Our target is a ubiquitin-60S ribosomal protein L40-like protein from the lungfish Protopterus annectens, possibly just one domain of it. The site is a stretch of strands and neighbouring loops, where hydrophobic side chains sit among acidic ones and backbone groups are available for hydrogen bonding.

Here is the target sequence: MGKIFQVFVIGIKNEKITLDVAESETQFKSTTVGNVKKLQDRVPGFSECRLLFADTQLEDDKTLSNYGIEDKSTLTTILMLPGGFTPTV

And here is the starting binder, a nanobody: DVQLVESGGGLVQAGGSLGLSCAASGTIFSINFMGWYRQAPGKQREMVATSLSDGSTYYADSAKGRFTISRDNAKNTVYLQMNSLKPEDTAVYYCNYRVQRNKYDVDVYWGQGTQVTVSS

Predicted complex (target, then binder):
Amino acid sequence: MGKIFQVFVIGIKNEKITLDVAESETQFKSTTVGNVKKLQDRVPGFSECRLLFADTQLEDDKTLSNYGIEDKSTLTTILMLPGGFTPTV
Amino acid sequence: DVQLVESGGGLVQAGGSLGLSCAASGTIFSINFMGWYRQAPGKQREMVATSLSDGSTYYADSAKGRFTISRDNAKNTVYLQMNSLKPEDTAVYYCNYRVQRNKYDVDVYWGQGTQVTVSS
């Protein structure tokens, strides 16, 4: 049994949540941001959030390796508006 | 290590305006997220407006068209201009900074809050 590769997420209420992403580095690197968001059972309202890493907003179709995200990296969140629409002014 | 000082709150009549500011001081890293949250009595803290380091901004649906967030990175200060205020905007408004120090460490800071009261 291999190691579990994880990321941490700081939720909008400042809670730190652990997400178990993959059991191999190859699988971890090819995991998409969208698939990370599907781990939502552990983060209330997670599907209503957008993920950030450093000063970059993460796109669902990009992989973790596209952003240089590694095992035990920490991501943060912002709240999407109800209905899942990005606001425009 | 980081202190946040909010100002600009107060009592205002419905339809009026207030400007809030929040200055960060102390040991400052590159700040990824500056935002305003609010909490009315008996409610959960909710996001009002967010300013990201790439220049993008986001607003809660209740704030769109009425509130404007801006930032001055040279002063490590974020502003919230609130127009067309309604009694339901009454809350304690909190400044929030999130600082990504490296791939593994994110620091989260909150201000002490400033009261905004909108009378009908």

Residues are numbered sequentially along each chain, without antibody numbering. Every structure and binding effect you will see is a prediction from modelled interfaces, with nothing measured. Each variant is built on the best design so far, which we call the template.

We begin in the binder's CDR3 with Arg98Gln and Val106Trp. Arg98 hydrogen-bonds to the backbone of target Thr77, while Val106 rests against target Ile10, Thr74 and Thr76. Following these swaps, the target is predicted to be bound far worse than by the template. No reliable pose emerges. Glutamine may fall short, or tryptophan may crowd the strands, but we cannot separate the two.

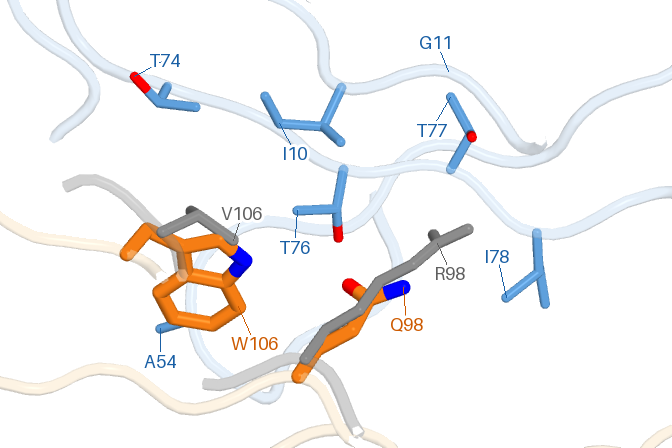
Arg98Gln and Val106Trp laid onto the template's pose near target Ile10, Thr76 and Thr77, with old side chains gray, new ones orange and target residues blue. Each close-up shows one of several predicted models, with close polar atoms joined by dashes; the text goes by what most predictions agree on, which may be fewer bonds.

Now take Asp54Tyr with Tyr104Lys. Asp54, in CDR2, only grazes target Asp55; Tyr104, in CDR3, hydrogen-bonds to target Glu70, lies against Lys72 and bonds through its backbone to Thr74. Versus the template, this variant is predicted to be a much weaker binder. Its placement is uncertain. Putting a lysine beside the target's Lys72 could be costly, though either swap may be responsible.

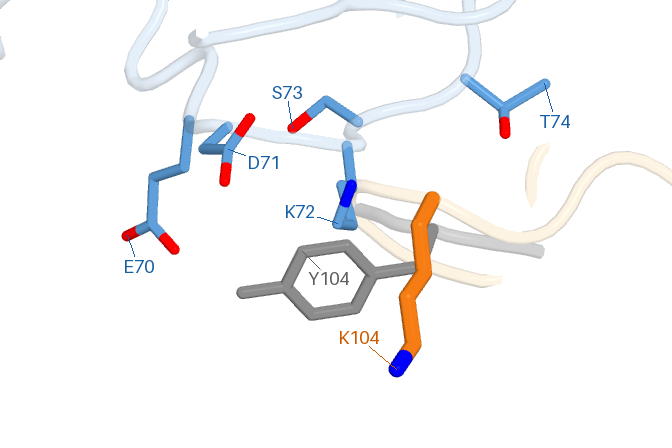
Tyr104Lys laid onto the template's pose beside target Glu70, Lys72 and Thr74.

Asp54Val changes only that binder aspartate, with its marginal contact to target Asp55. The thing to know about this swap is that it greatly weakens the predicted interaction. There is no dependable pose, and so faint a contact does not explain the loss. Perhaps aspartate helps shape CDR2.

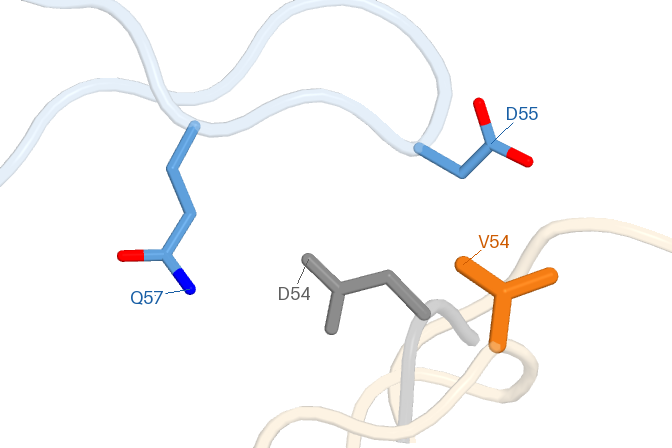
Asp54Val laid onto the template's pose near target Asp55 and Gln57.

Arg98Phe replaces the binder arginine that reaches the backbone of target Thr77. Set against the template, it falls far behind in predicted binding. The model cannot place it with confidence. A phenyl ring has no hydrogen-bond donor, so this position probably needs arginine's long polar reach.

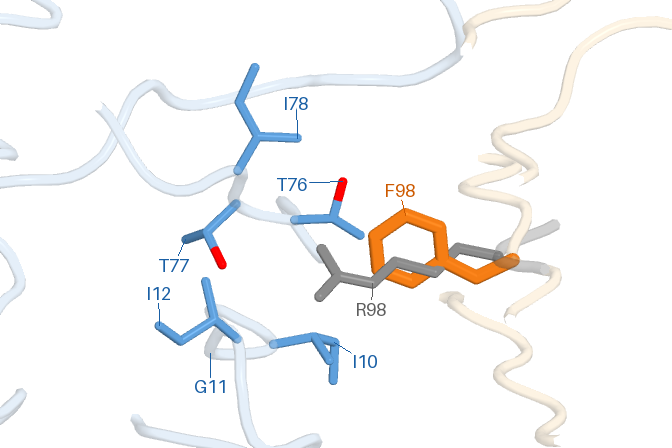
Arg98Phe laid onto the template's pose near target Thr76, Thr77 and Ile78.

Next we pair Asn32Lys with Arg98Gln. Asn32, in CDR1, just brushes target Asp55, and Arg98 holds the Thr77 backbone. For this variant, the predicted affinity declines, and we get no trustworthy pose. Every variant so far that lacks Arg98 has lost ground, although the lysine may contribute here too.

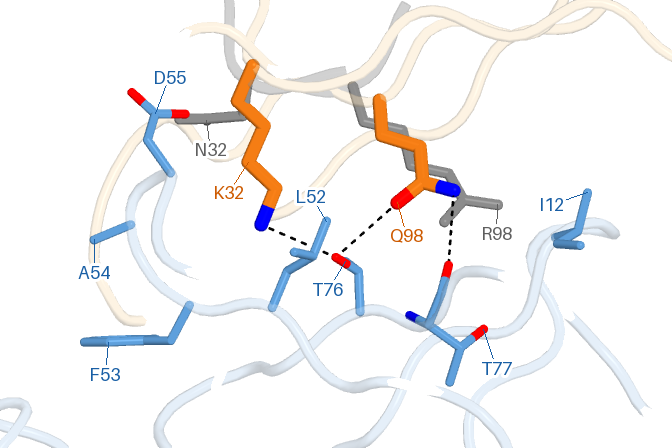
Asn32Lys and Arg98Gln with target Ala54, Asp55, Thr76 and Thr77.

Val108Ile alters a CDR3 residue that sits against target Asn14. As a result of this swap, predicted affinity increases, and Ile108 joins the template. It touches target Ile10 and Asn14 only lightly, while binder Tyr58 loses its packing on target Gln57 and binder Val106 loses Ile10. The contacts offer no clear explanation for the gain.

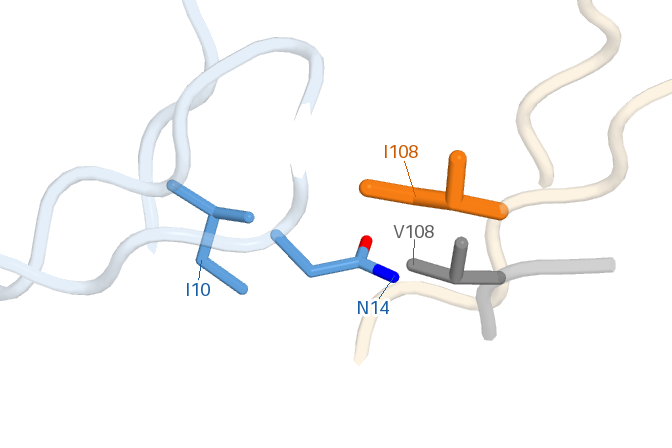
Val108Ile beside target Ile10 and Asn14.

Consider Gln100Ser with Lys103Leu, both in CDR3. Gln100 lies against target Phe53 and Ala54 and hydrogen-bonds to the backbones of Ala54 and Thr74. Lys103 packs against target Phe53, forms a salt bridge with Glu70, and bonds to the backbones of Gly68 and Thr74. Following these swaps, the target is expected to be bound far worse. No convincing pose appears. Serine is short and leucine uncharged, so the pair probably dismantles much of this polar network.

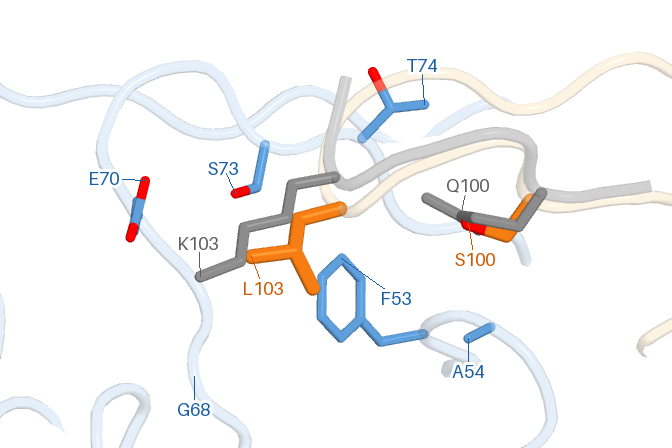
Gln100Ser and Lys103Leu laid onto the template's pose among target Phe53, Ala54, Glu70 and Thr74.

Then come Leu52Phe and Tyr104His. The binder's Leu52, in CDR2, meets the target's own Leu52, and Tyr104 contacts target Glu70, Lys72 and Thr74. Versus the template, this is predicted to be by far the weaker binder, with no settled pose. Phenylalanine could be too bulky, or histidine could cover too little of Lys72.

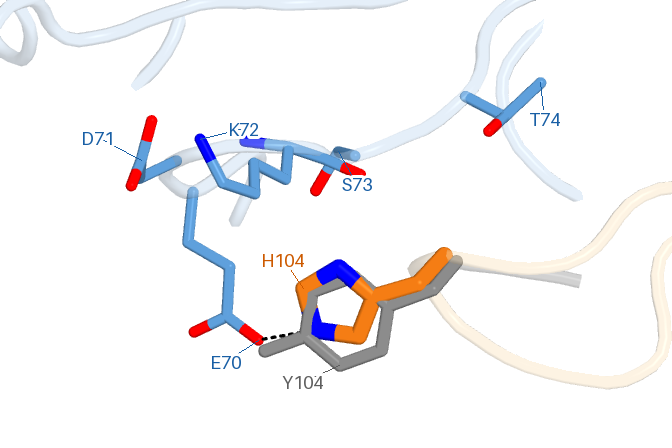
Tyr104His beside target Glu70, Lys72 and Thr74.

Our next pair is Tyr58Met and Gln100Asn. Tyr58, in CDR2, now leans on target Arg50, Ile78 and Leu79, while Gln100 links the backbones of target Ala54 and Thr74. Together these swaps sharply weaken the predicted interaction, and the pose is unresolved. Asparagine keeps the amide but is one carbon shorter, which may break the link; losing the tyrosine ring could also matter.

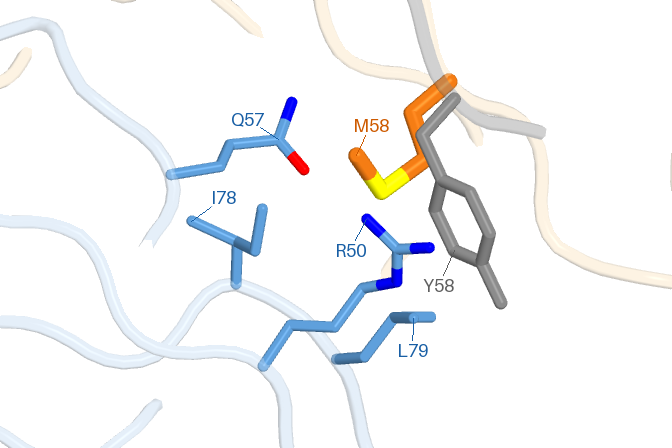
Tyr58Met near target Arg50, Gln57, Ile78 and Leu79.

Gln100Leu changes that same binder glutamine alone, with its two backbone bonds and its packing on target Phe53 and Ala54. In predicted binding, it badly underperforms the template. Again we have no reliable pose. Leucine offers similar bulk without the amide, suggesting that packing alone is insufficient here.

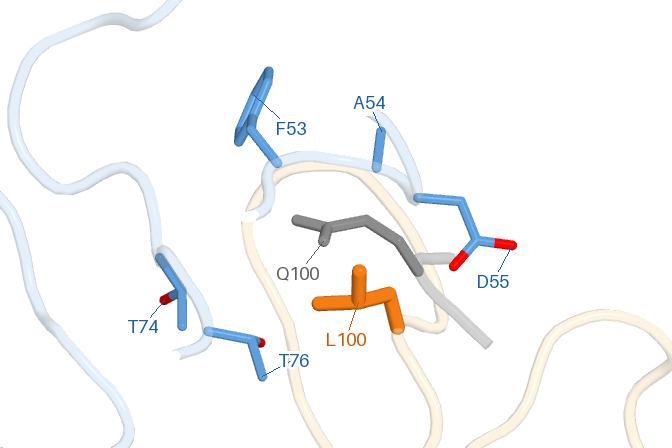
Gln100Leu among target Phe53, Ala54 and Thr74.

We turn to Ser53Arg in CDR2, where the serine hydrogen-bonds to target Asp55. For this variant, the predicted affinity improves, so we carry Arg53 forward. The arginine lies against Asp55 and forms a salt bridge with it. The pose shifts, and binder Asn32 gains a hydrogen bond to the same aspartate. Giving that carboxylate both a positive partner and another donor is the likely benefit.

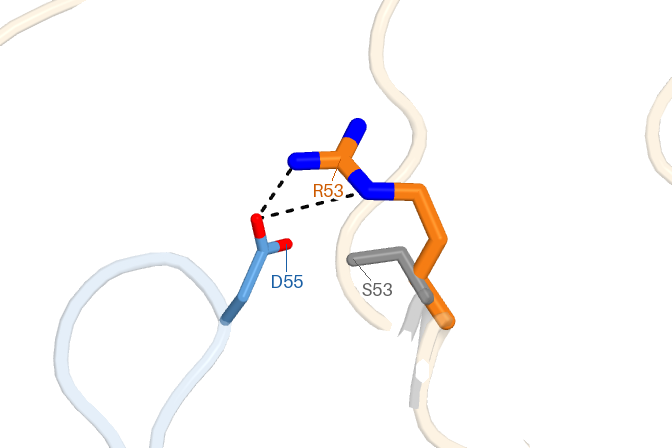
Ser53Arg beside target Asp55.

Now we combine Tyr59His and Tyr104Trp. Binder Tyr59 has no consistent target contact; Tyr104 bonds to target Glu70 and Thr74 and rests on Lys72. As a result of these swaps, predicted affinity increases, and both enter the template. His59 likewise makes no steady contact. Trp104 keeps Lys72 and Thr74 but trades the Glu70 bond for one to the backbone of target Asp71, while framework Met47 gains packing on target Ile78. The indole may suit this loop, though this pair alone cannot establish that.

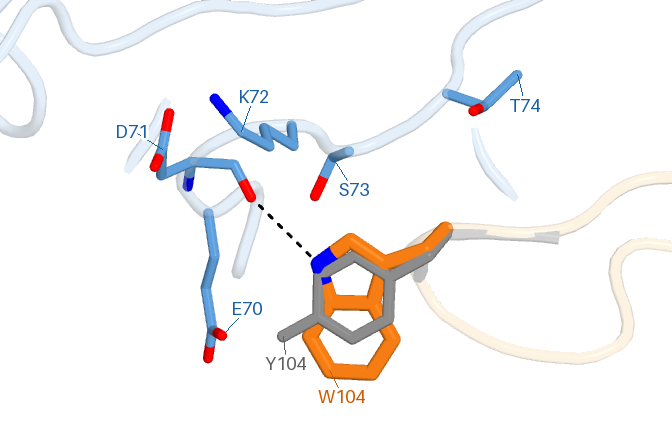
Tyr104Trp beside target Glu70, Asp71, Lys72 and Thr74.

Gln100Met returns us to the binder glutamine bonded to the backbones of target Ala54 and Thr74. Following this swap, the target is predicted to be bound far worse, and no credible pose is found. Methionine has the length but lacks the amide, whereas the earlier asparagine had the amide without the length. The position seems to need both.

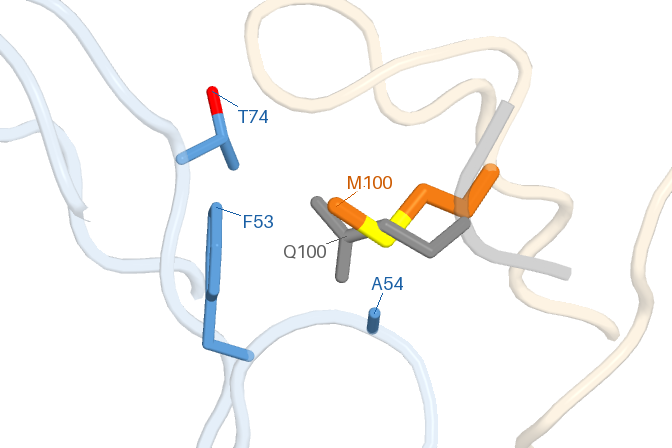
Gln100Met near target Phe53, Ala54 and Thr74.

Take Asn32Gln with Val106Thr. Binder Asn32 now nestles against target Ala54 and Asp55, hydrogen-bonding to the latter, and Val106 sits on target Thr74 and Thr76. Versus the template, this variant is predicted to bind much more weakly. Its pose remains uncertain. A longer amide might overshoot Asp55, or a hydroxyl might spoil valine's nonpolar contact.

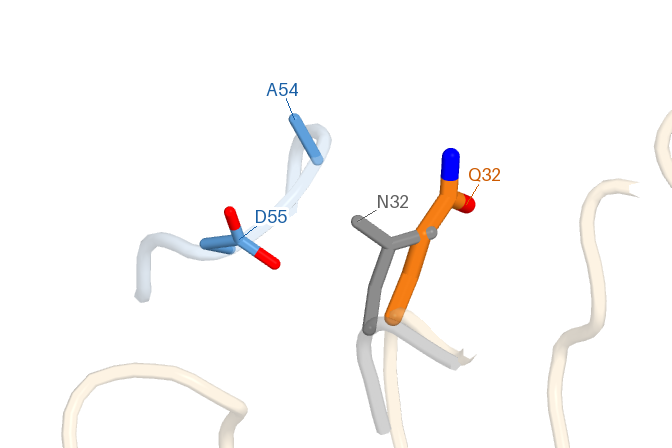
Asn32Gln laid onto the template's pose beside target Ala54 and Asp55.

Asn32Phe changes just the binder asparagine that contacts target Ala54 and Asp55. This swap greatly weakens the predicted interaction. The ring packs against target Leu52, Ala54 and Thr76, but the Asp55 bond is gone and the pose moves. Binder Arg98 and Trp110 pick up target Asn14, while binder Phe33 loses target Leu52 and binder Tyr37 loses Ile12. The new packing apparently cannot repay these losses.

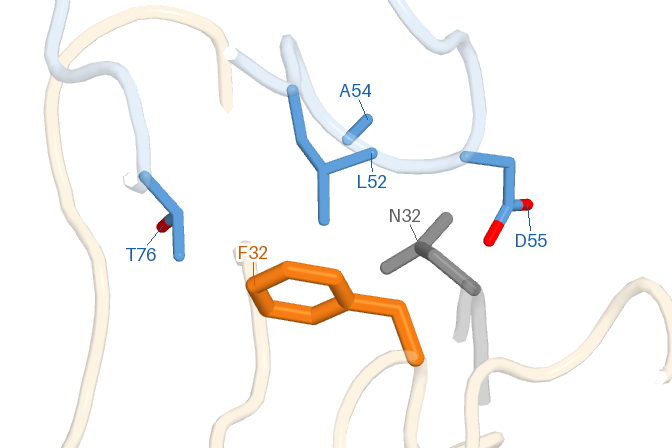
Asn32Phe among target Leu52, Ala54, Asp55 and Thr76.

Trp104Tyr restores the binder's original tyrosine while keeping His59. The tryptophan it replaces contacts target Asp71, Lys72 and Thr74. Against the template, predicted binding falls far short. Tyrosine regains Glu70 and keeps Lys72 and Thr74, but loses the Asp71 backbone. The pose shifts, adding framework contacts with target Ile12 and Lys13 while costing binder Asn32 and Phe33 their packing on target Ala54 and Leu52. This isolates tryptophan's value, which plausibly comes from its broader ring and its bond to Asp71.

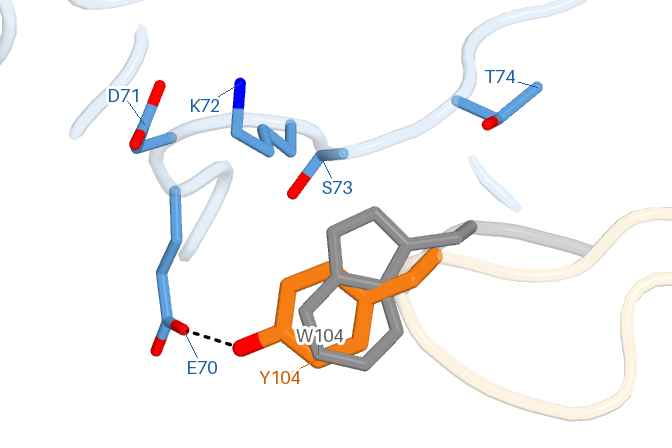
Trp104Tyr beside target Glu70, Asp71, Lys72 and Thr74.

Arg53Tyr replaces the binder arginine that packs and pairs with target Asp55. For this variant, the predicted affinity declines steeply. Tyrosine still touches Asp55, but without a salt bridge. In the shifted pose, binder Ile108 gains packing on target Asn14, while binder Asn32 and Tyr37 lose theirs on target Ala54 and Ile12. Since arginine beats both serine and tyrosine, its charge is probably what counts.

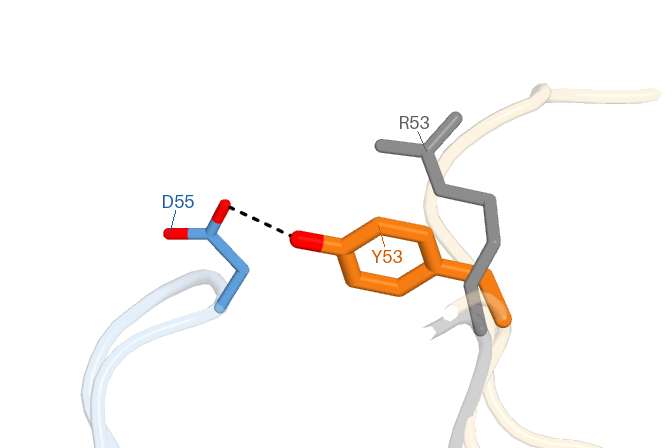
Arg53Tyr beside target Asp55, with the template laid onto the variant's pose.

The best design overall therefore carries Ser53Arg, Tyr59His, Tyr104Trp and Val108Ile. It is predicted to bind far better than the starting nanobody, with a confidently modelled interface.

Here is its sequence: DVQLVESGGGLVQAGGSLGLSCAASGTIFSINFMGWYRQAPGKQREMVATSLRDGSTYHADSAKGRFTISRDNAKNTVYLQMNSLKPEDTAVYYCNYRVQRNKWDVDIYWGQGTQVTVSS

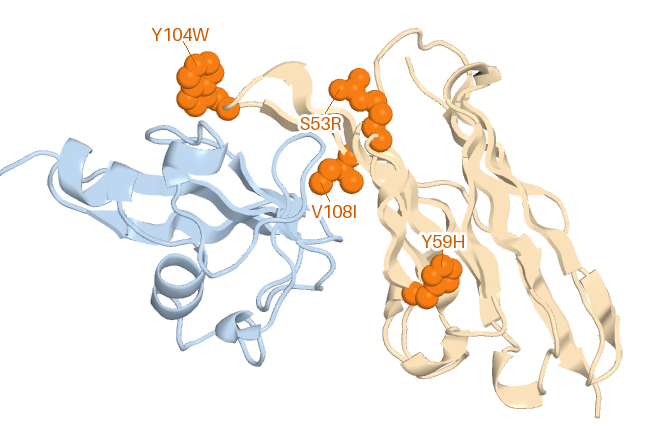
The whole final complex, with the target pale blue, the binder pale orange and side chains that differ from the start as orange spheres.

So what does this target want? The predictions favor long polar side chains in CDR3 that reach its backbone: Arg98 for target Thr77, and Gln100 for Ala54 and Thr74. They favor a positive charge at binder position 53 and a small amide at 32, both serving target Asp55, and tryptophan at 104 against target Asp71 and Lys72. Isoleucine at 108 is preferred for unclear reasons, and His59 has no demonstrated benefit of its own.

The modelled interface also uses binder Lys103 to pair with target Glu70, Val106 to cover the strand threonines, and Phe33, Met47 and Leu52 to meet target Leu52 and Ile78, with framework Tyr37 and Trp110 on Ile12. None of these is changed alone, so their requirements are less certain.

Above all, the predictions argue against trading polar anchors for hydrophobic bulk at binder positions 32, 53, 98 and 100, and against assuming that a residue with little target contact, such as binder Asp54, is free to change.